Designing a minibinder against gluconokinase

A helical arginine stands out at this site on bacterial gluconokinase, offering a positive charge beside a short helix of mostly small or nonpolar residues. All structures here are computed, and each verdict on binding is a prediction drawn from scoring a modelled interface.

Target sequence: MTTTTPLLKRNLIVMGVSGSGKTTIGEALAAHFGTTFLEGDKLHPAANVAKMSAGIPLDDADRKPWLEAIAARLAESDDGPAGIVAACSSLKRSYRTILTSATRRRTTFVFLDGSLALLRERMNTRKGHFMPASLLDSQLATLERPGADEDVLIIDLDGDIDAELAATIAKIERDA

Starting binder, 73 residues: PSLAEYKETKRIAKAMEKRLREADKYPGKEDYTFDIGEALVDYEWFKEIYEEVKEEYEKLKEKYGEEDEDDDQ

Predicted complex (target, then binder):
């Protein structure tokens, strides 16, 4: 007798700054619910990749087609039995609005919330990757924390991650 | 297009070329993932983008390259 995988009826977007673990948590969520994981960082248009390769920061106009591409992929799930899990930084409220604008499914953001100290430590232990402290500071300054009116679950990265993830999953399953 | 656009495209092409050369030093480069701040780009996709940027750079160079020949390369 095999374990029944719960069907995810909503989309999930794992949000947070670079280095917060969006891909790891997103893949774990998708595996638990037996659904697709969408890496939003792979959906940037060529122009954005080119700019970032030269260290040129993106503005909101650059990000709009990227966010719309993710929104369209979320909407593709509307006709199937299950929602999908995506990773996307989603740092501004206006970005979160774009991300949910196309799909008819409920979308819940899973916010990976970590202290500056924790996030800086993660940077220092990553071999072969470089993320300057100025980039982290810029992303944290950009972050508009989700408001009470937004559909958000918070994972406290400074806590017990396994327990935080399990509690998040339980909340999603309870309110399916 | 403008001289400013040419100089920006040149800068981007050179930056992408440098990243590609670093990746090309390693066996198994096709499994390499470029971590570019807000983007994760696999080797093949990055190379495709680079080829497009390089082509645009070369086109602009034919039009604006004489004005750029005084740069400090």
């Amino acid at each position: 007798m095999t374990t029944t995988t719960p069907l995810l009826k909503r989309n999930l977007i794992v949000m947070g700054v670079s280095g917060s673990g969006k891909t790891t948590i997103g893949e774990a969520l998708a595996a638990h619910f037996g659904t697709t994981f969408l890496e939003g960082d792979k959906l940037h248009p060529a122009a954005n990749v080119a700019k970032m390769s030269a260290g040129i920061p993106l503005d909101d106009a650059d990000r709009k087609p990227w966010l719309e591409a993710i929104a369209a992929r979320l909407a593709e799930s509307d006709d199937g039995p299950a929602g999908i899990v995506a990773a996307c930084s989603s740092l501004k409220r206006s970005y979160r609005t774009i991300l949910t604008s196309a799909t008819r499914r409920r979308t819940t953001f899973v916010f990976l919330d970590g202290s500056l100290a924790l996030l800086r430590e993660r940077m220092n232990t990553r071999k072969g990757h470089f993320m300057p402290a100025s980039l982290l500071d810029s992303q944290l300054a950009t972050l508009e924390r989700p408001g009470a009116d937004e559909d958000v679950l918070i994972i406290d990265l400074d806590g017990d991650i396994d327990a935080e993830l399990a509690a998040t999953i339980a909340k999603i399953e309870r309110d399916a | 297009p403008s001289l400013a656009e040419y100089k920006e495209t040149k800068r981007i092409a050179k930056a992408m070329e440098k990243r590609l050369r670093e990746a090309d030093k390693y066996p198994g480069k096709e499994d390499y993932t470029f971590d570019i701040g807000e983007a994760l780009v696999d080797y093949e996709w990055f190379k495709e983008i680079y080829e497009e940027v390089k082509e645009e750079y070369e086109k602009l160079k034919e039009k604006y390259g004489e004005e750029d020949e005084d740069d400090d390369q």

That arginine, target R63, forms a salt bridge with binder E38. The binder's two helices and two strands gather around target residues A46 to I56. Each candidate changes the current lead, initially the starting design, and is compared with it.

1. Binder T33, in the first strand, has no steady target contact. What does T33E do? Prediction: The score is essentially unchanged. The glutamate finds no lasting partner either, and a new salt bridge between binder D35 and target R126 brings no net gain.

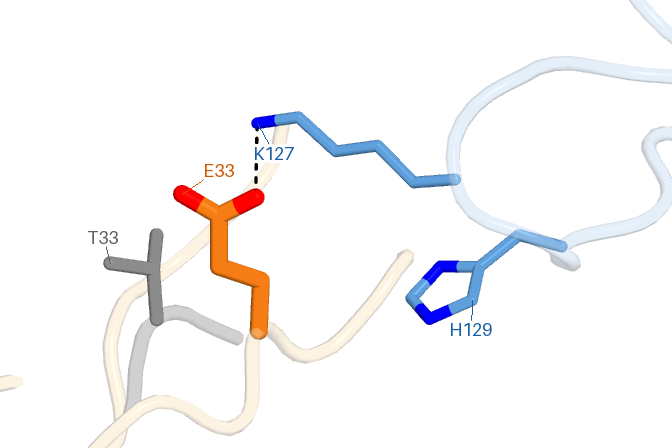
T33E near target K127 and H129, with the old side chain gray, the new one orange and target residues blue. Each close-up shows one of several predicted models, with close polar atoms joined by dashes; only those that persist from model to model count as bonds in the text.

2. Binder I49, in the second helix, packs against target A46 and V49. How does I49L fare? Prediction: It is far inferior by the score. No reliable pose emerges, so its contacts cannot be read. Leucine differs only in branching, which suggests that this patch is sensitive to shape.

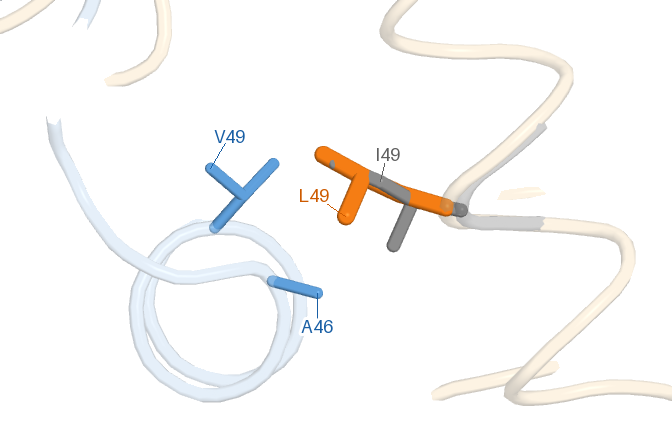
I49L, laid onto the earlier design's pose, with target A46 and V49.

3. Binder R19, in the first helix, hydrogen-bonds to the backbone of target S53. What follows from R19T? Prediction: The modelled interface holds level. Threonine gives up that bond but touches target F130 and P132, while binder Y32 and T33 engage target G128. These gains may offset the loss.

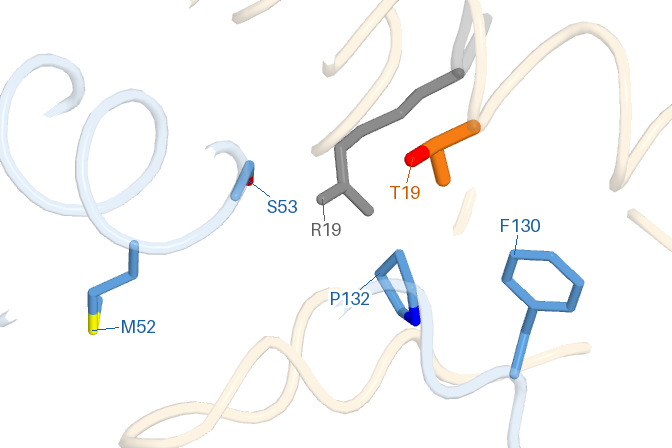
R19T with target M52, S53, F130 and P132.

4. Binder L40, in the second strand, only grazes target D41. What is the effect of L40H? Prediction: The score hardly moves. Histidine hydrogen-bonds to target S18 and R126, and its backbone to target D41. Perhaps these bonds merely repay the cost of displacing water from polar groups.

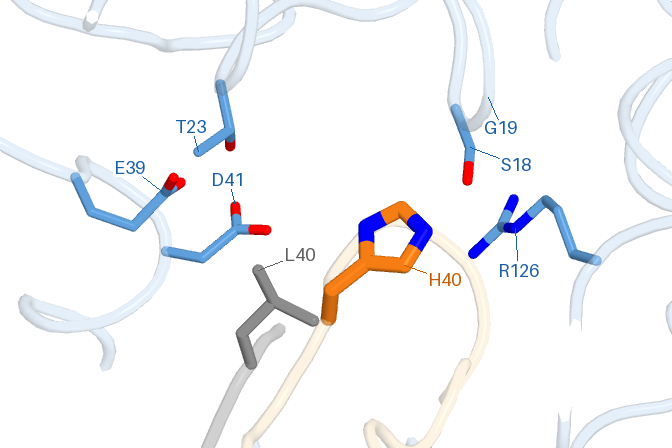
L40H among target S18, E39, D41 and R126.

5. Binder A15, in the first helix, rests against target A54. What happens with A15L? Prediction: The modelled interface deteriorates. Leucine reaches the same alanine and no new partner, so the extra bulk probably crowds a spot that a methyl group already fills.

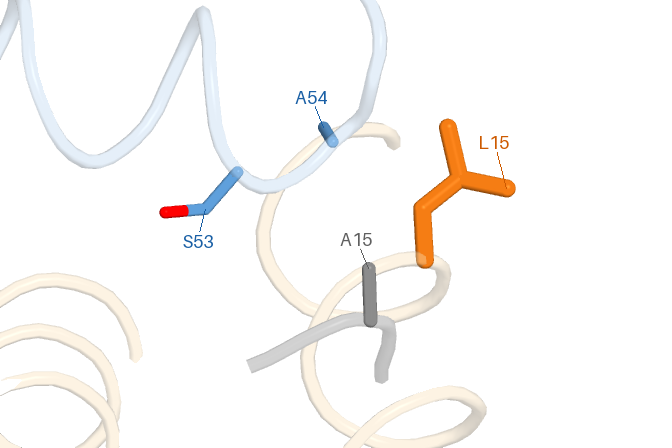
A15L beside target S53 and A54.

6. Binder E52, in the second helix, brushes target A46. How does E52A compare? Prediction: The two score about alike. Alanine makes no steady contact, though binder G37 gains a backbone hydrogen bond to target Q139 and binder D42 a salt bridge with target K42. The glutamate seems dispensable.

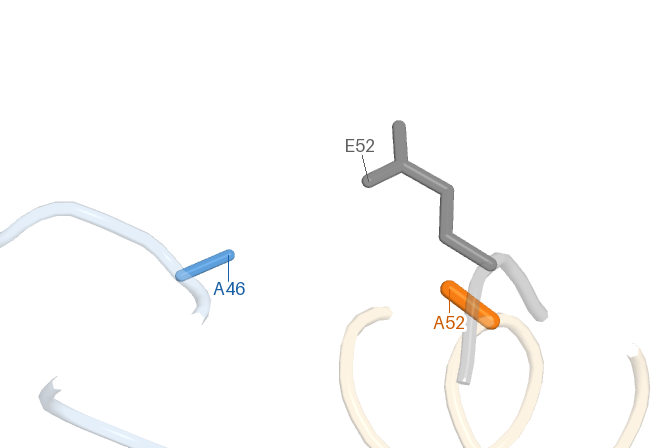
E52A near target A46.

7. Binder W45, in the second helix, makes only glancing contact with target H44. What does W45R do? Prediction: The modelled interface improves greatly, and this candidate becomes the current lead. Arginine hydrogen-bonds to the backbone of target H44, while binder A39 settles against that histidine and binder F46 against target V49. A long, flexible donor apparently suits this backbone better than a rigid ring does.

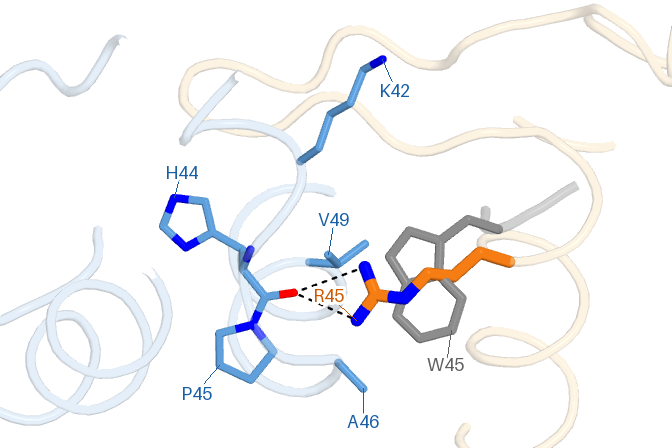
W45R with target K42, H44, P45, A46 and V49.

8. Binder V41, in the second strand, packs against target V49. What comes of V41F? Prediction: It is predicted to impair binding severely. The ring touches target D41 and K42 as well as V49, but binder E38 loses a backbone hydrogen bond to target H44, and binder A39 and L40 lose packing on target H44 and E39. The larger side chain probably pushes the strand out of place.

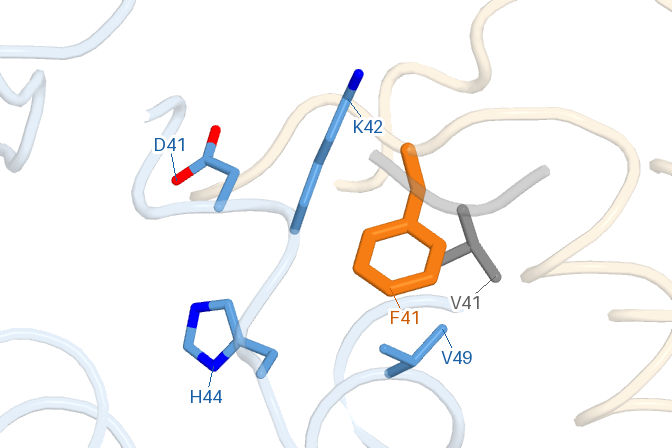
V41F with target D41, K42, H44 and V49.

9. Binder R11, in the first helix, lies against target I56. How does R11F fare? Prediction: It is neither superior nor inferior by the score. Phenylalanine keeps that contact and adds target A54. Arginine's nonpolar stem may already supply what this edge of the site needs.

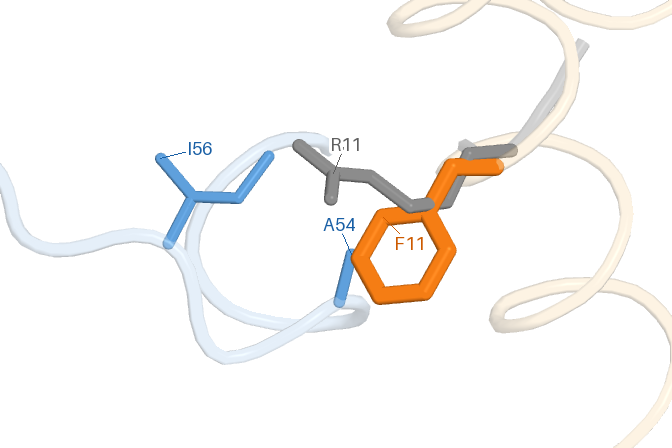
R11F beside target A54 and I56.

10. Binder R45 hydrogen-bonds to the backbone of target H44. What follows from R45F? Prediction: The modelled interface deteriorates sharply. Phenylalanine packs against target V49 but cannot donate the bond, and binder E38 also loses its backbone bond to target H44. Both aromatics tried here trail arginine, which suggests that reaching this backbone matters more than nonpolar bulk.

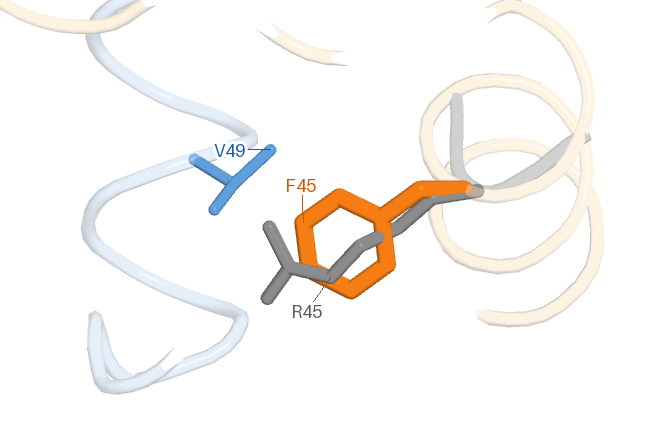
R45F with target V49, the old binder laid onto the new pose.

11. In the current lead, binder E52 has no steady target contact. What is the effect of E52I? Prediction: The candidate is inferior by the score. Isoleucine finds no partner either, and binder R11 parts from target I56. The contacts offer little explanation, though a beta-branched residue may sit less comfortably in the helix than glutamate or alanine.

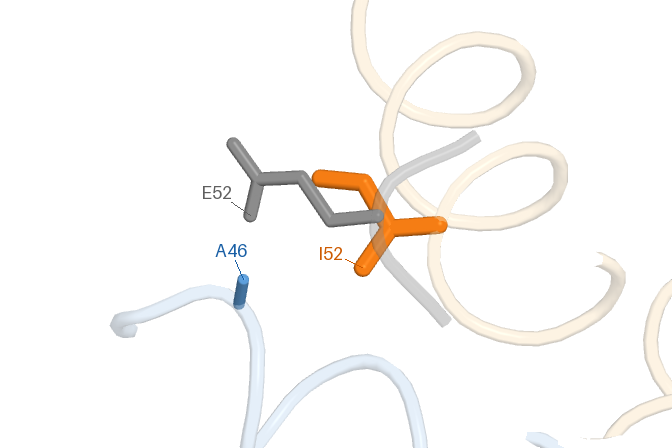
E52I near target A46.

12. Binder A39, in the second strand, packs against target H44. What happens with A39R? Prediction: A large loss of binding is predicted. The pose shifts, arginine lies against target D41, and the binder's first helix loses contacts with target A50 and I56. There is probably too little room for a long side chain.

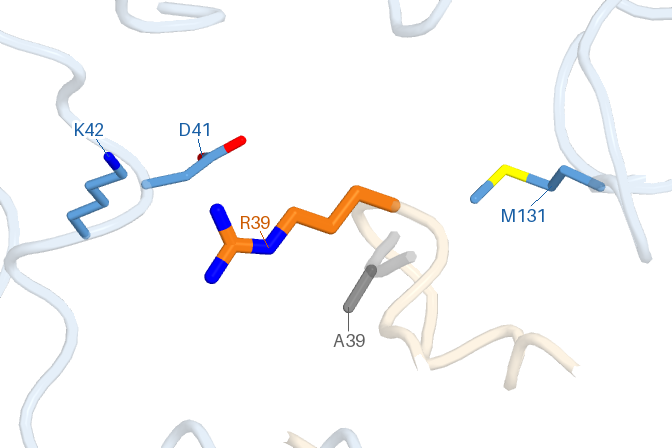
A39R with target D41, K42 and M131, the old binder laid onto the new pose.

13. Binder F46, in the second helix, packs against target V49. How does F46H compare? Prediction: It is expected to impair binding. Histidine hydrogen-bonds to target S53 instead, and binder residues 38 to 40 lose contacts with target H44 and E39. The polar bond seems a poor exchange for nonpolar cover over the valine.

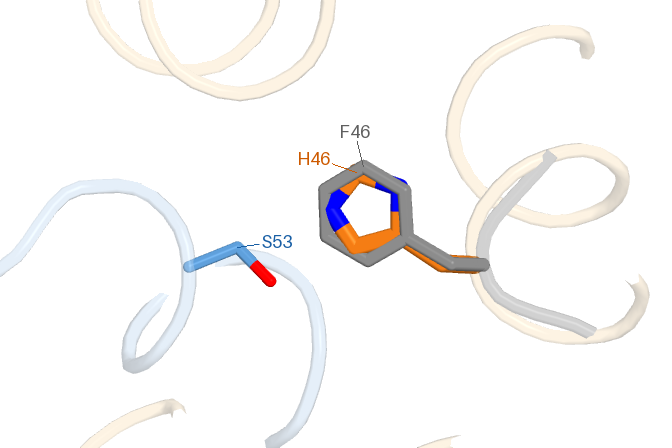
F46H with target S53, the old binder laid onto the new pose.

14. Binder E52 still lacks a steady partner. What does E52M do? Prediction: The score stays about where it was. Methionine only skims target A46. Like alanine and glutamate, it is comfortable in helices, which fits the idea that this position mainly supports the fold.

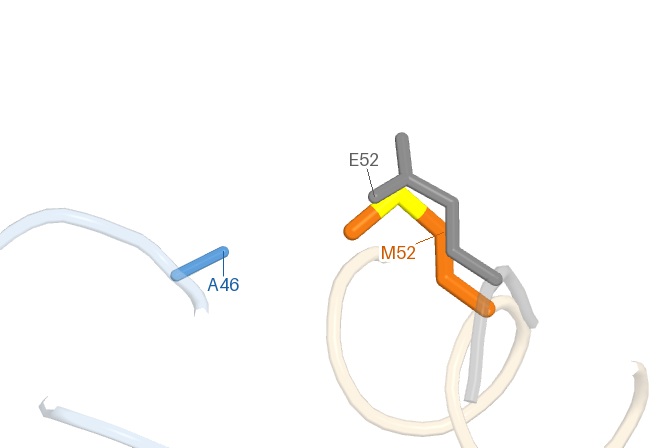
E52M near target A46.

15. Binder R19 packs against target S53 and hydrogen-bonds to its backbone. What comes of R19I? Prediction: The candidate is superior by the score and becomes the current lead, carrying W45R with it. Isoleucine packs against target S53, F130 and P132. Binder A23 and Y26 also reach target F130, while binder E8 and I12 leave target I56 and binder E38 loses its backbone bond to target H44. Isoleucine likely fills this nonpolar patch better than the smaller, polar threonine, although that was tried before W45R.

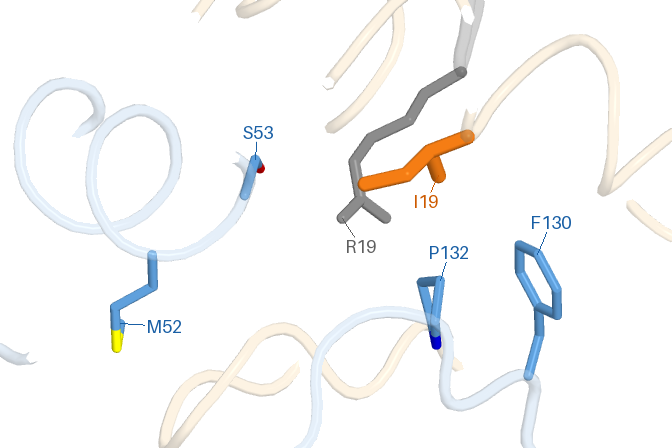
R19I with target M52, S53, F130 and P132.

16. Binder E38, in the loop between the strands, forms the salt bridge with target R63, hydrogen-bonds to target S89 and packs against target H44, M52 and L58. How does E38K fare? Prediction: The modelled interface deteriorates badly. Lysine's only contact is a backbone hydrogen bond to target H44, and binder A23 and Y26 lose target F130. A positive charge near the target's arginine probably turns attraction into repulsion.

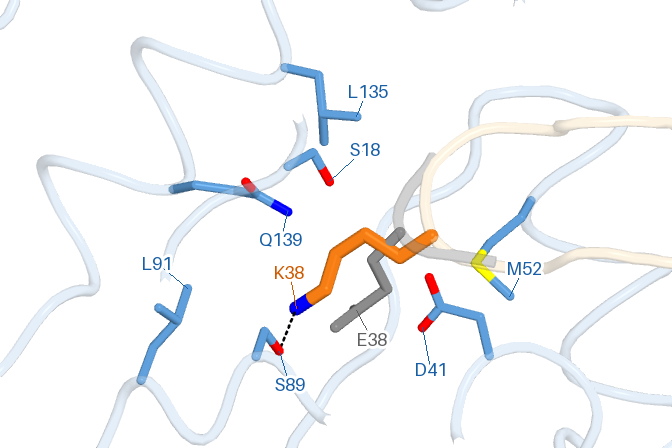
E38K among target D41, M52, S89, L91 and L135.

17. Binder Y32, in a loop, packs against target G128, H129 and F130. What follows from Y32F? Prediction: There is no appreciable change in the score. Phenylalanine keeps target G128 and F130 but lets go of H129, so the hydroxyl appears to contribute little.

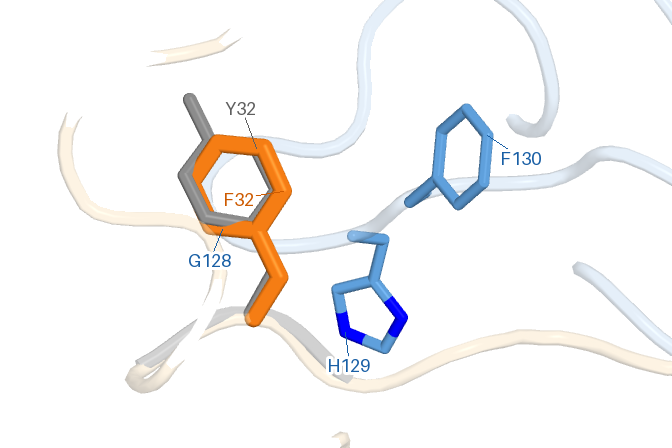
Y32F with target G128, H129 and F130.

The best design overall is W45R/R19I, far superior to the start by the score and with a confidently predicted interface.

Final sequence: PSLAEYKETKRIAKAMEKILREADKYPGKEDYTFDIGEALVDYERFKEIYEEVKEEYEKLKEKYGEEDEDDDQ

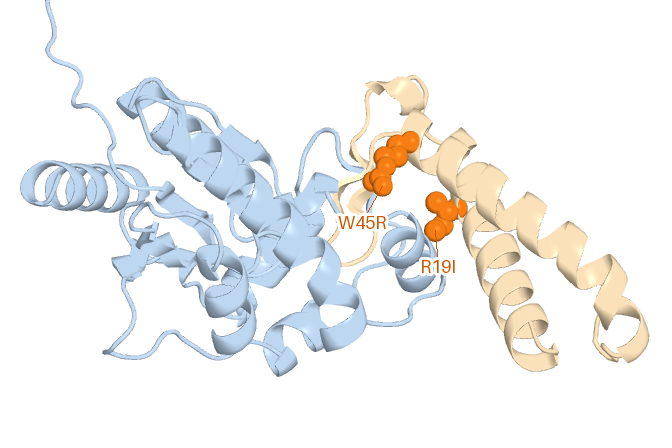
The final complex, with the target pale blue, the binder pale orange and side chains that differ from the start as orange spheres.

What does this target want from a binder? The predictions favor an acidic residue at binder position 38, facing target R63 and S89, and a long hydrogen-bond donor such as arginine at 45, reaching the backbone of target H44. They favor isoleucine at 19, against target F130 and P132. Around target V49, they favor closely fitted nonpolar side chains: binder V41, F46 and I49. In the final model, the binder's first strand also hydrogen-bonds to the target backbone at G128 and F130, and binder D35 pairs with target R126, though no change to D35 was tried.

The predictions favor keeping binder positions 15 and 39 small. They argue against a positive charge at 38, a bulky ring at 41 or 45, histidine at 46, leucine at 49 and isoleucine at 52. Binder positions 11, 32, 33 and 40 each tolerate the change tried without a predicted gain, even where new contacts appear.